The target was a stress-response A/B barrel domain-containing protein from Sporothrix.

Target sequence: MTITHVVLLQFKDSADAEGLKAGLEQFLNLTQTCVHPTTQKPYVLSMQGGKDTSIEHFQNGHTHAFVAEFATVEDLEYYVKEDPVHQAFLRDTFPLVEKITTMNFESGKL

Starting nanobody, numbered sequentially rather than by an antibody scheme: QVQLQESGGGLVQAGGSLRLSCAASGNSDALRISGWYRQAPGKEREFVAAIFSFGNTVYADSVKGRFTISRDNAKNTVYLQMNSLKPEDTAVYYCASLSTGYWGQGTQVTVSS

The predicted pose of the binder on its target:
């Protein structure tokens, strides 16, 4: 079963639109750029995300959401703890971030 | 409720050092993803540094190599060691709990030339 990794982000209101877009495109591209150190192959199975378009306005200030999938807990742990491409992405993006919420789950495990 | 209390600000000569502290109360995990921001008069608040759950850190280019963020989990406290201070580092410095969205009230740092 895959592990789903959900990230909700609040970016500052004054963030430069061009710079933010570039960083978010980099986030979406992690499926290609993050590779496993042993196999040298991509291991982030999918990444979906975008700007909030909610009509109920219960997003609690979050401006963007991203959903990634991993084959194993071990792959998710490498991604969050060690992956140098992910670390570089954090350095490029977090100057613009004011809040982050994350959640992980396996589908159907209640 | 999370409360964040900054301390350690003050007046210092250019080239000097200060250490800021941010103590969190009300939630032992409030500083698991946390950072420092600063705001000079008439300017937007800007990012200074962040520390993540597993201890990895990121810095603004303007402070890289001079400032160090660290965390003491036992004290529920995050620190900013500021070395080689410049007049352009003058600002109110805010501690932020990025995991909760709460911010401290800020501490003034003034660097004289």
């Amino acid at each position: 079963m895959t592990i789903t990794h959900v990230v909700l982000l609040q970016f500052k209101d004054s963030a430069d639109a061009e710079g933010l877009k570039a960083g978010l495109e980099q986030f979406l591209n992690l499926t290609q750029t993050c590779v496993h150190p042993t196999t040298q192959k991509p291991y982030v199975l999918s990444m979906q995300g975008g700007k909030d378009t909610s009509i109920e306005h219960f997003q609690n200030g979050h401006t963007h959401a991203f959903v990634a999938e991993f084959a194993t807990v071990e792959d998710l742990e490498y991604y969050v703890k060690e992956d140098p491409v992910h670390q570089a992405f954090l350095r490029d993006t977090f100057p613009l971030v004011e809040k982050i919420t994350t959640m992980n789950f396996e589908s159907g495990k209640l | 409720q999370v409360q964040l209390q900054e301390s350690g600000g003050g007046l210092v000569q250019a080239g000097g050092s200060l250490r800021l502290s941010c103590a969190a109360s009300g939630n032992s995990d409030a500083l698991r993803i946390s950072g420092w921001y600063r705001q000079a008069p008439g300017k937007e608040r800007e990012f200074v540094a962040a520390i993540f759950s597993f201890g990895n850190t990121v810095y603004a280019d303007s402070v890289k190599g001079r400032f160090t963020i660290s965390r003491d989990n036992a004290k529920n406290t995050v620190y900013l060691q500021m070395n080689s201070l410049k007049p352009e580092d003058t600002a109110v410095y805010y501690c932020a709990s990025l995991s909760t969205g709460y911010w401290g009230q800020g501490t003034q740092v003034t660097v004289s030339s």

Every structure and effect described here was computed, not measured.

The first mutant combined Phe54→Leu and Asn56→Ser in the binder's CDR2 loop. Phe54 had rested against the target's Val80 and Lys81, while Asn56 had touched and hydrogen-bonded to its Gln87. The modelled interaction got much weaker, and the nanobody could no longer be placed reliably. Both new side chains were smaller and may have fallen short of this helical surface, though their effects could not be separated. The starting sequence remained the working design.

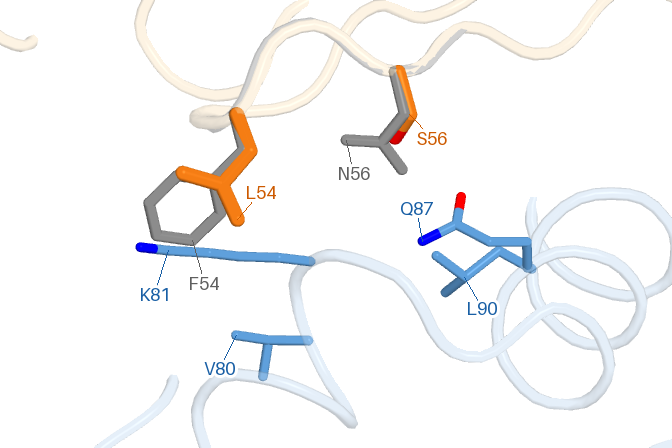
Phe54→Leu and Asn56→Ser laid onto the earlier pose, with old side chains in gray, new ones in orange, and target Val80, Lys81, Gln87 and Leu90 in blue. Each close-up shows one of several predicted models, with close polar atoms joined by dashes; some don't hold up in repeat predictions, and the text doesn't count them.

Phe54→Lys changed only the ring that lay against the target's Val80 and Lys81. This mutation was expected to hurt badly, and it left no dependable binding pose. Lysine probably made a poor cover for the valine while bringing a positive charge close to that of Lys81.

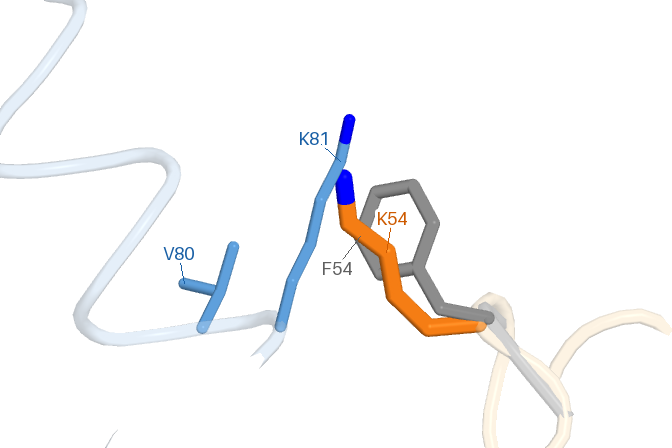
Phe54→Lys laid onto the earlier pose beside target Val80 and Lys81.

Next came Phe52→Leu in CDR2 with Leu98→Gly in CDR3. Phe52 had contacted the target's Leu90 and Phe94. Leu98 had touched target Phe94 and Glu98, and its backbone had hydrogen-bonded to that of target Ile100. The pair greatly weakened the modelled interaction, leaving the binder's position uncertain. Glycine removes a nonpolar side chain and loosens the backbone, which could have disturbed the pairing with the target's strand, but this mutant alone could not assign blame.

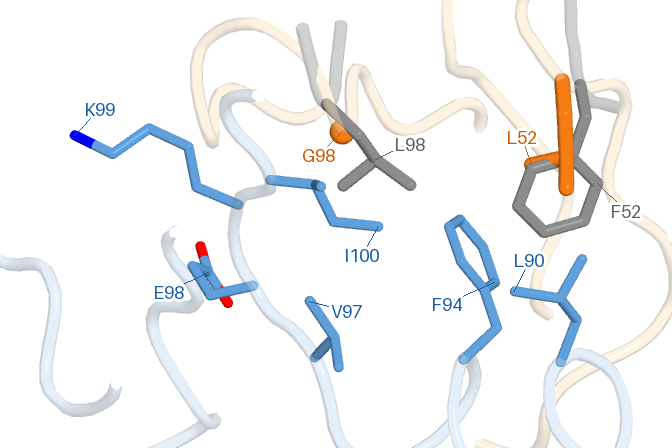
Phe52→Leu and Leu98→Gly near target Leu90, Phe94, Glu98 and Ile100.

Leu98→Tyr and Gly101→Asp changed that same strand-pairing leucine and a CDR3 glycine that grazed the target's Lys99. Together they were expected to hurt. No reliable pose emerged to show why. Tyrosine may have been too bulky beside target Phe94, or aspartate may have been unwelcome near target Glu98.

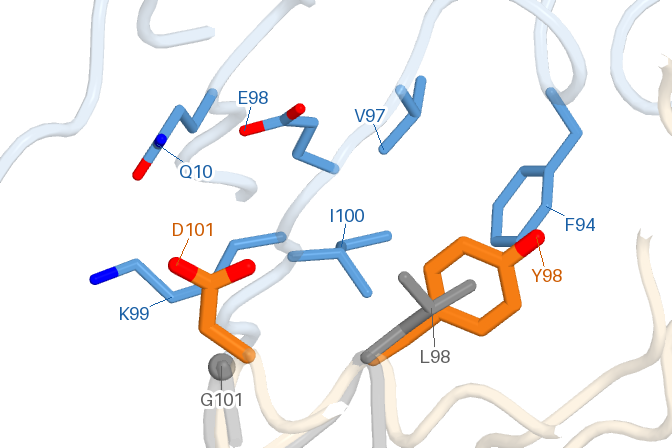
Leu98→Tyr and Gly101→Asp near target Phe94, Glu98, Lys99 and Ile100.

Back in CDR2, Asn56→His and Val58→Glu replaced the residues touching the target's Gln87 and Arg91, respectively. The modelled interaction got weaker, with no trustworthy arrangement of the two proteins. Glutamate beside arginine looks attractive on paper, but the valine may have been supplying nonpolar contact that a charged group could not replace. The histidine could also have contributed.

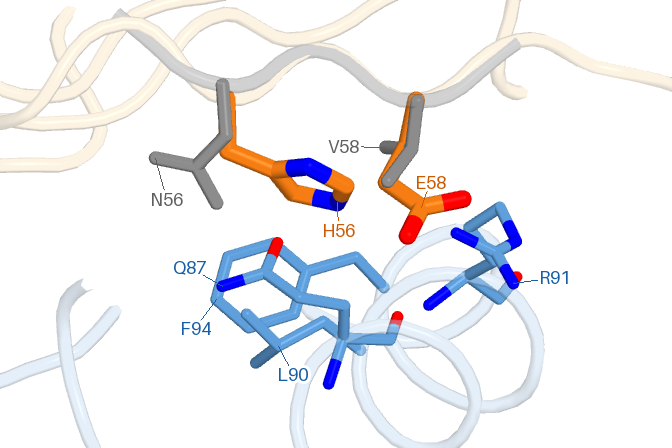
Asn56→His and Val58→Glu laid onto the earlier pose near target Gln87, Leu90, Arg91 and Phe94.

Leu98→Asp was a single mutation at the binder residue that met target Phe94, Glu98 and Ile100. It was expected to hurt, and the pose again became uncertain. Aspartate can make the same backbone hydrogen bond in principle, so the side chain was the likely problem: it offered little to the target's phenylalanine and put a negative charge near its glutamate.

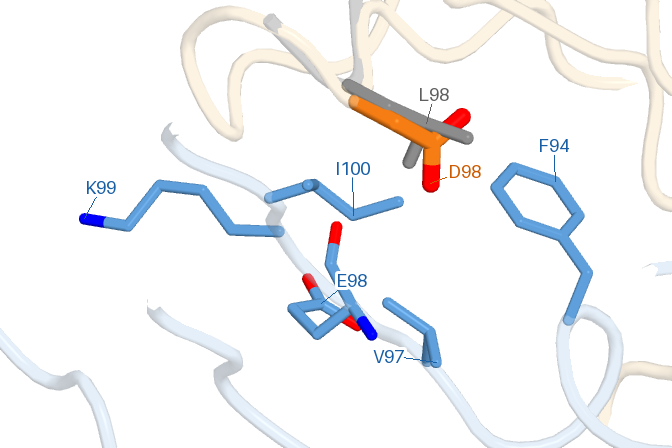
Leu98→Asp beside target Phe94, Val97, Glu98, Lys99 and Ile100.

Still on the starting sequence, Asn56→Phe exchanged the hydrogen-bond partner of target Gln87 for an aromatic ring. The modelled interaction got stronger, and this mutant became the working design. Phe56 lay against both Gln87 and Leu90 of the target, while the binder's Ile33 and Ala50 gained contact with target Phe94. Broader nonpolar coverage of the helix apparently outweighed the lost hydrogen bond.

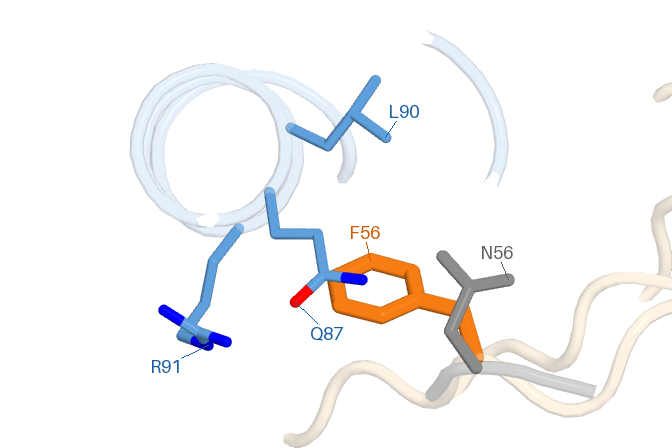
Asn56→Phe beside target Gln87, Leu90 and Arg91.

Thr100→Asn and Gly101→Ser altered two CDR3 residues at the rim, both brushing target Lys99 and the glycine also skimming Glu98. The modelled interaction was essentially unchanged, and neither mutation was kept. Ser101 settled against Lys99, while Asn100 had no consistent partner. Small polar substitutions seemed to matter little at this edge.

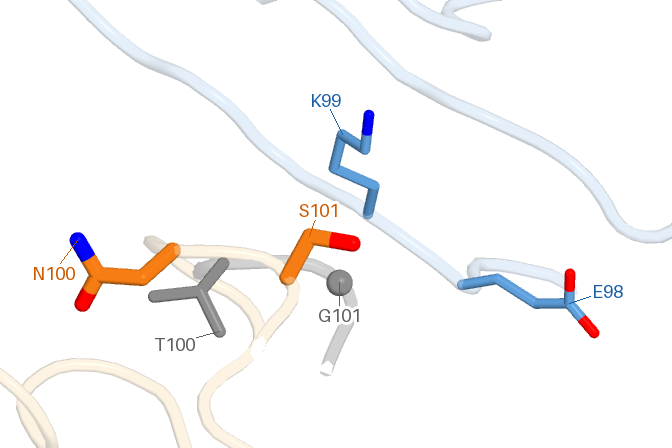
Thr100→Asn and Gly101→Ser near target Glu98 and Lys99.

Phe56→Ser was then paired with Thr100→Trp, replacing the ring on target Gln87 and Leu90 and the threonine just within reach of Lys99. The combination was expected to hurt and was dropped. Ser56 hydrogen-bonded to Gln87, Trp100 hardly met Lys99, and the binder's Trp103 gained contact with target Glu98. Losing the ring's cover of Leu90 was a plausible cause, although the tryptophan mutation was not tested alone.

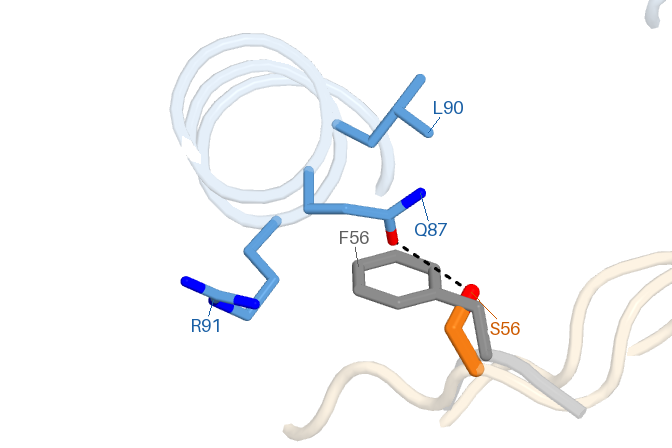
Phe56→Ser beside target Gln87, Leu90 and Arg91.

Phe52→Leu returned by itself, shrinking the side chain that met target Leu90 and Phe94. It was expected to help, and it joined the working design. Leucine kept both contacts, although the binder's Ala50 lost touch with Phe94. A smaller aliphatic group may have fitted more comfortably against the target's ring. This also pointed to Leu98→Gly as the trouble in the earlier pair, though that mutant had lacked Phe56.

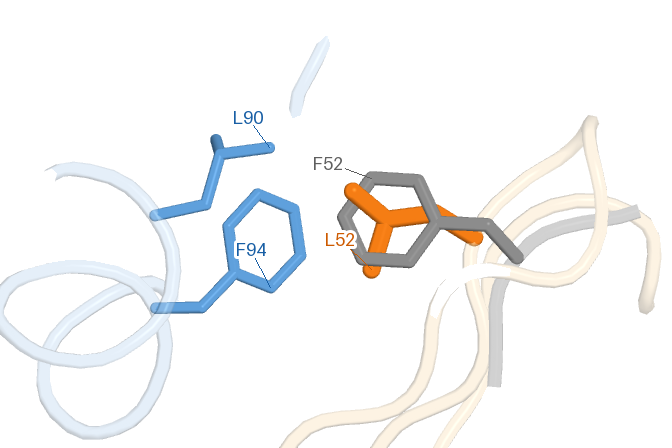
Phe52→Leu beside target Leu90 and Phe94.

Val58→Thr swapped a methyl group for a hydroxyl on a residue that by now touched target Arg91, Phe94 and Pro95. The modelled interaction weakened, so valine stayed. Thr58 held only the Arg91 contact, while the binder's Ala50 regained Phe94. The more polar side chain seemed less suited to the nonpolar phenylalanine and proline, at least in this setting.

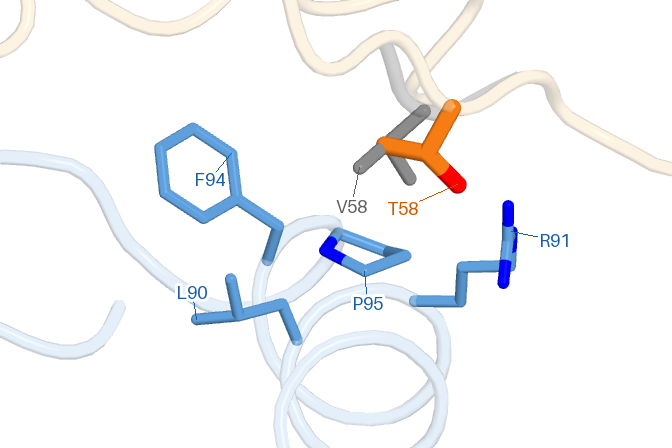
Val58→Thr near target Leu90, Arg91, Phe94 and Pro95.

The next mutant combined Phe54→Trp, at the contact with target Val80 and Lys81, with the same Val58→Thr beside Arg91, Phe94 and Pro95. The modelled interaction grew stronger, and both mutations were carried forward. Trp54 kept the old ring's partners, and Thr58 touched Arg91 and Phe94. The binder's Phe47, Ala50 and Phe56 also gained contact with Phe94, while its Leu52 lost target Leu90. Because threonine alone had been unfavorable, the gain probably came from tryptophan, whose larger ring may have covered more surface and subtly reseated the loop.

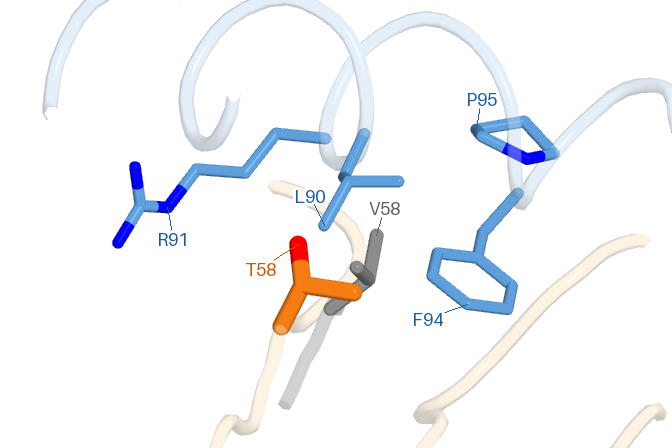
Val58→Thr, one mutation of the pair, near target Leu90, Arg91, Phe94 and Pro95.

Arg32→Asn and Ser34→Ala changed two CDR1 residues with no lasting contact to the target. The pair was expected to help and entered the working design. Neither new residue engaged the target steadily, and the hydrogen bond from binder Glu44 to target Ser14 disappeared, so the contacts did not explain the gain. An indirect effect on the loop around binder Ile33 was one possibility.

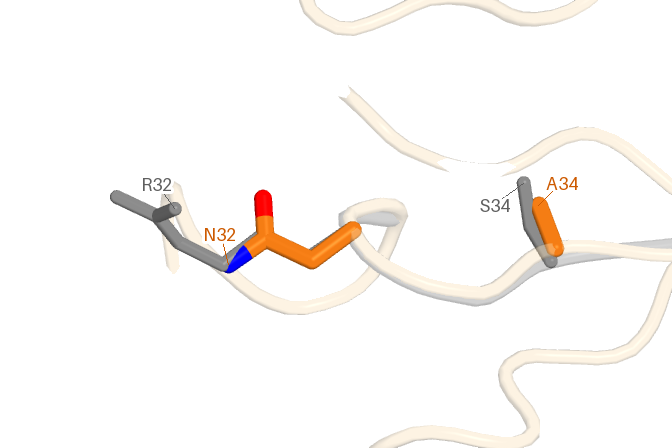
Arg32→Asn and Ser34→Ala, with no target residue close enough to be drawn.

Ala50→Trp put a very large side chain where a methyl group had met target Phe94. The modelled interaction became far weaker, and alanine was retained. Trp50 reached Phe94 and Pro95, and binder Tyr37 gained a hydrogen bond to target Lys12, but the binder's Ile33, Phe47 and Thr58 all lost Phe94. The tryptophan probably crowded the space that these residues had formed around the target's ring.

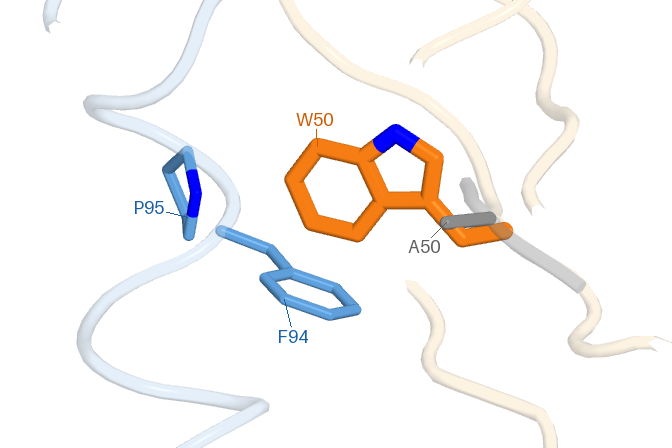
Ala50→Trp beside target Phe94 and Pro95.

Leu52→Tyr and Gly101→Glu replaced another neighbor of target Phe94 and the glycine at the fringe of target Glu98 and Lys99. This mutant was expected to hurt considerably and was set aside. Yet Tyr52 still touched Phe94, Glu101 formed a salt bridge with Lys99, and binder Glu44 regained its hydrogen bond to target Ser14. The contacts alone did not account for the loss. Tyrosine's bulk and hydroxyl may have fitted poorly, or CDR3 may have needed a small residue at 101.

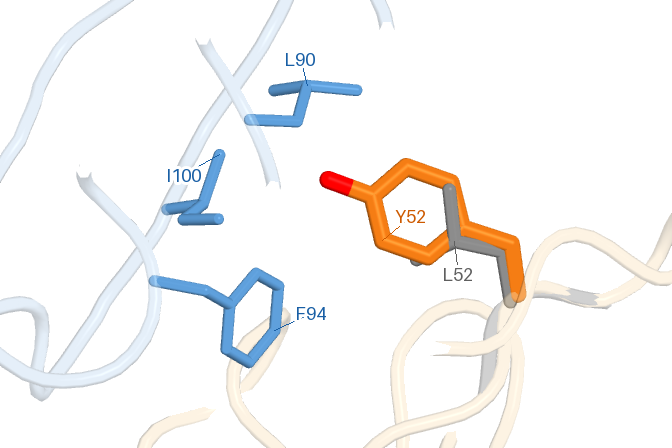
Leu52→Tyr near target Leu90, Phe94 and Ile100.

Leu52→Ile reshaped the same contact with target Phe94, while Ser99→Asn changed a CDR3 residue that lightly touched target Lys99 and Ile100. The modelled interaction strengthened, and the working design took both. Ile52 stayed on Phe94, and Asn99 only brushed Ile100. Isoleucine's branching may have improved the fit, or asparagine may have steadied CDR3, but the contacts changed too little to tell.

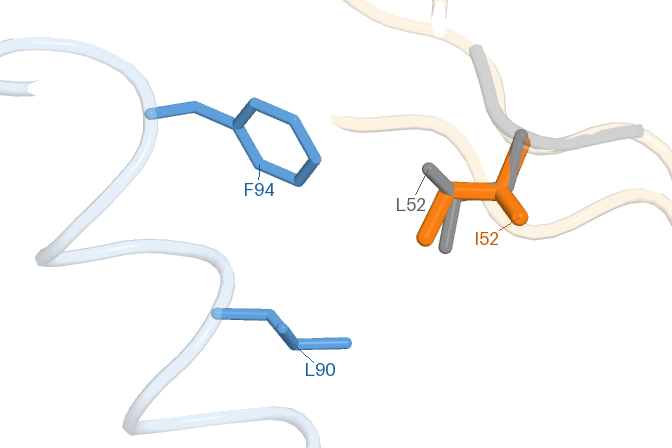
Leu52→Ile beside target Leu90 and Phe94.

Ile33→Trp in CDR1 came with Thr58→Val in CDR2. Both old residues had touched target Phe94, and Ile33 had also met target Ile100. The result was a much weaker modelled interaction, and neither mutation was kept. Trp33 added target Leu90 and Val58 added Arg91, but binder Tyr37 lost a hydrogen bond to the backbone of Phe94, and binder Phe47 lost contact with that residue too. Valine had served well at 58 before, so crowding by tryptophan was the likelier cause.

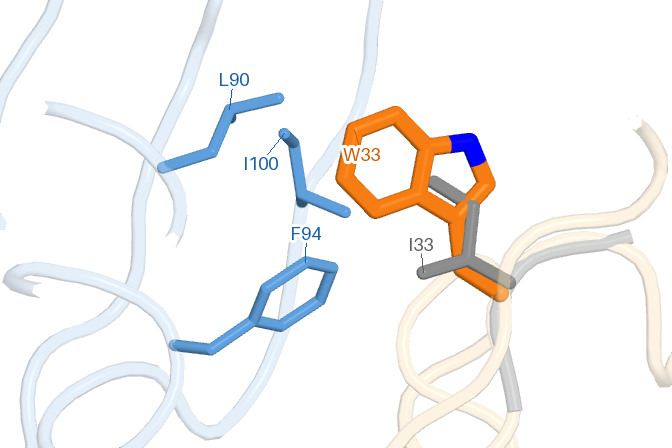
Ile33→Trp near target Leu90, Phe94 and Ile100.

Thr100→Ile and Gly101→Leu placed nonpolar side chains where CDR3 had only skirted target Glu98 and Lys99. They were expected to hurt severely, and no convincing pose remained. Greasy groups may have been a poor match for this charged edge, or leucine may have disrupted a loop shape that glycine and serine allowed.

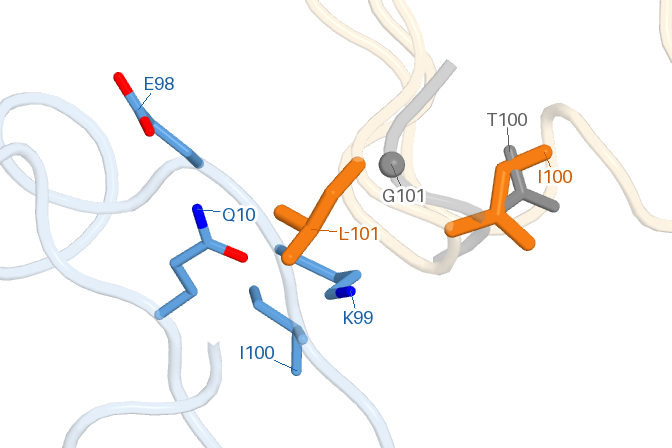
Thr100→Ile and Gly101→Leu laid onto the earlier pose near target Gln10, Glu98, Lys99 and Ile100.

The best design overall carried Arg32→Asn, Ser34→Ala, Phe52→Ile, Phe54→Trp, Asn56→Phe, Val58→Thr and Ser99→Asn. Its modelled interaction was far stronger than that of the starting nanobody, and its interface was predicted with confidence.

Final sequence: QVQLQESGGGLVQAGGSLRLSCAASGNSDALNIAGWYRQAPGKEREFVAAIISWGFTTYADSVKGRFTISRDNAKNTVYLQMNSLKPEDTAVYYCASLNTGYWGQGTQVTVSS

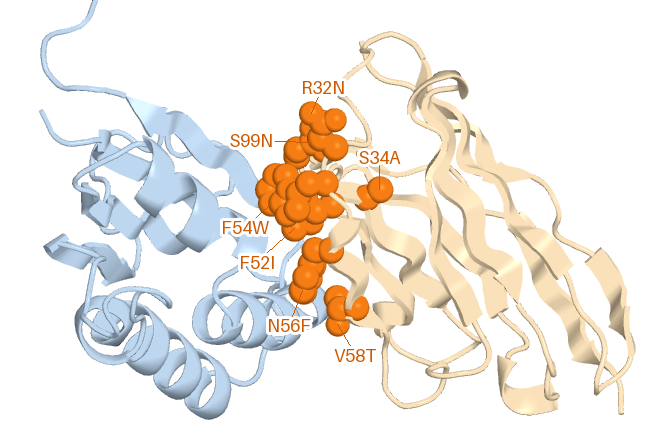
The whole final complex, with the target in pale blue, the binder in pale orange, and side chains that differ from the start as orange spheres.

The predictions favored a binder that surrounded the target's Phe94 with a close-fitting, mostly nonpolar surface. The binder's Ile33, Phe47, Ala50, Ile52, Phe56, Thr58 and Leu98 all touched it, and Tyr37 hydrogen-bonded to its backbone. Moderate size seemed to matter here, with alanine preferred at binder position 50 and branched aliphatic side chains at 33, 52 and 98. Leu98 also paired its backbone with target Ile100. Position 58 accepted threonine, though valine did better in the direct comparison.

Large aromatic rings were favored farther along the helical surface, with Trp54 on target Val80 and Lys81, and Phe56 across target Gln87, Leu90 and Arg91. The predictions argued against tryptophan at binder position 50 and probably 33, charge at 54 or 98, and small polar residues at 56. Position 101 appeared best kept small, although it was only changed in pairs. Overall, a snug nonpolar fit was a better guide to predicted binding than an added hydrogen bond or salt bridge.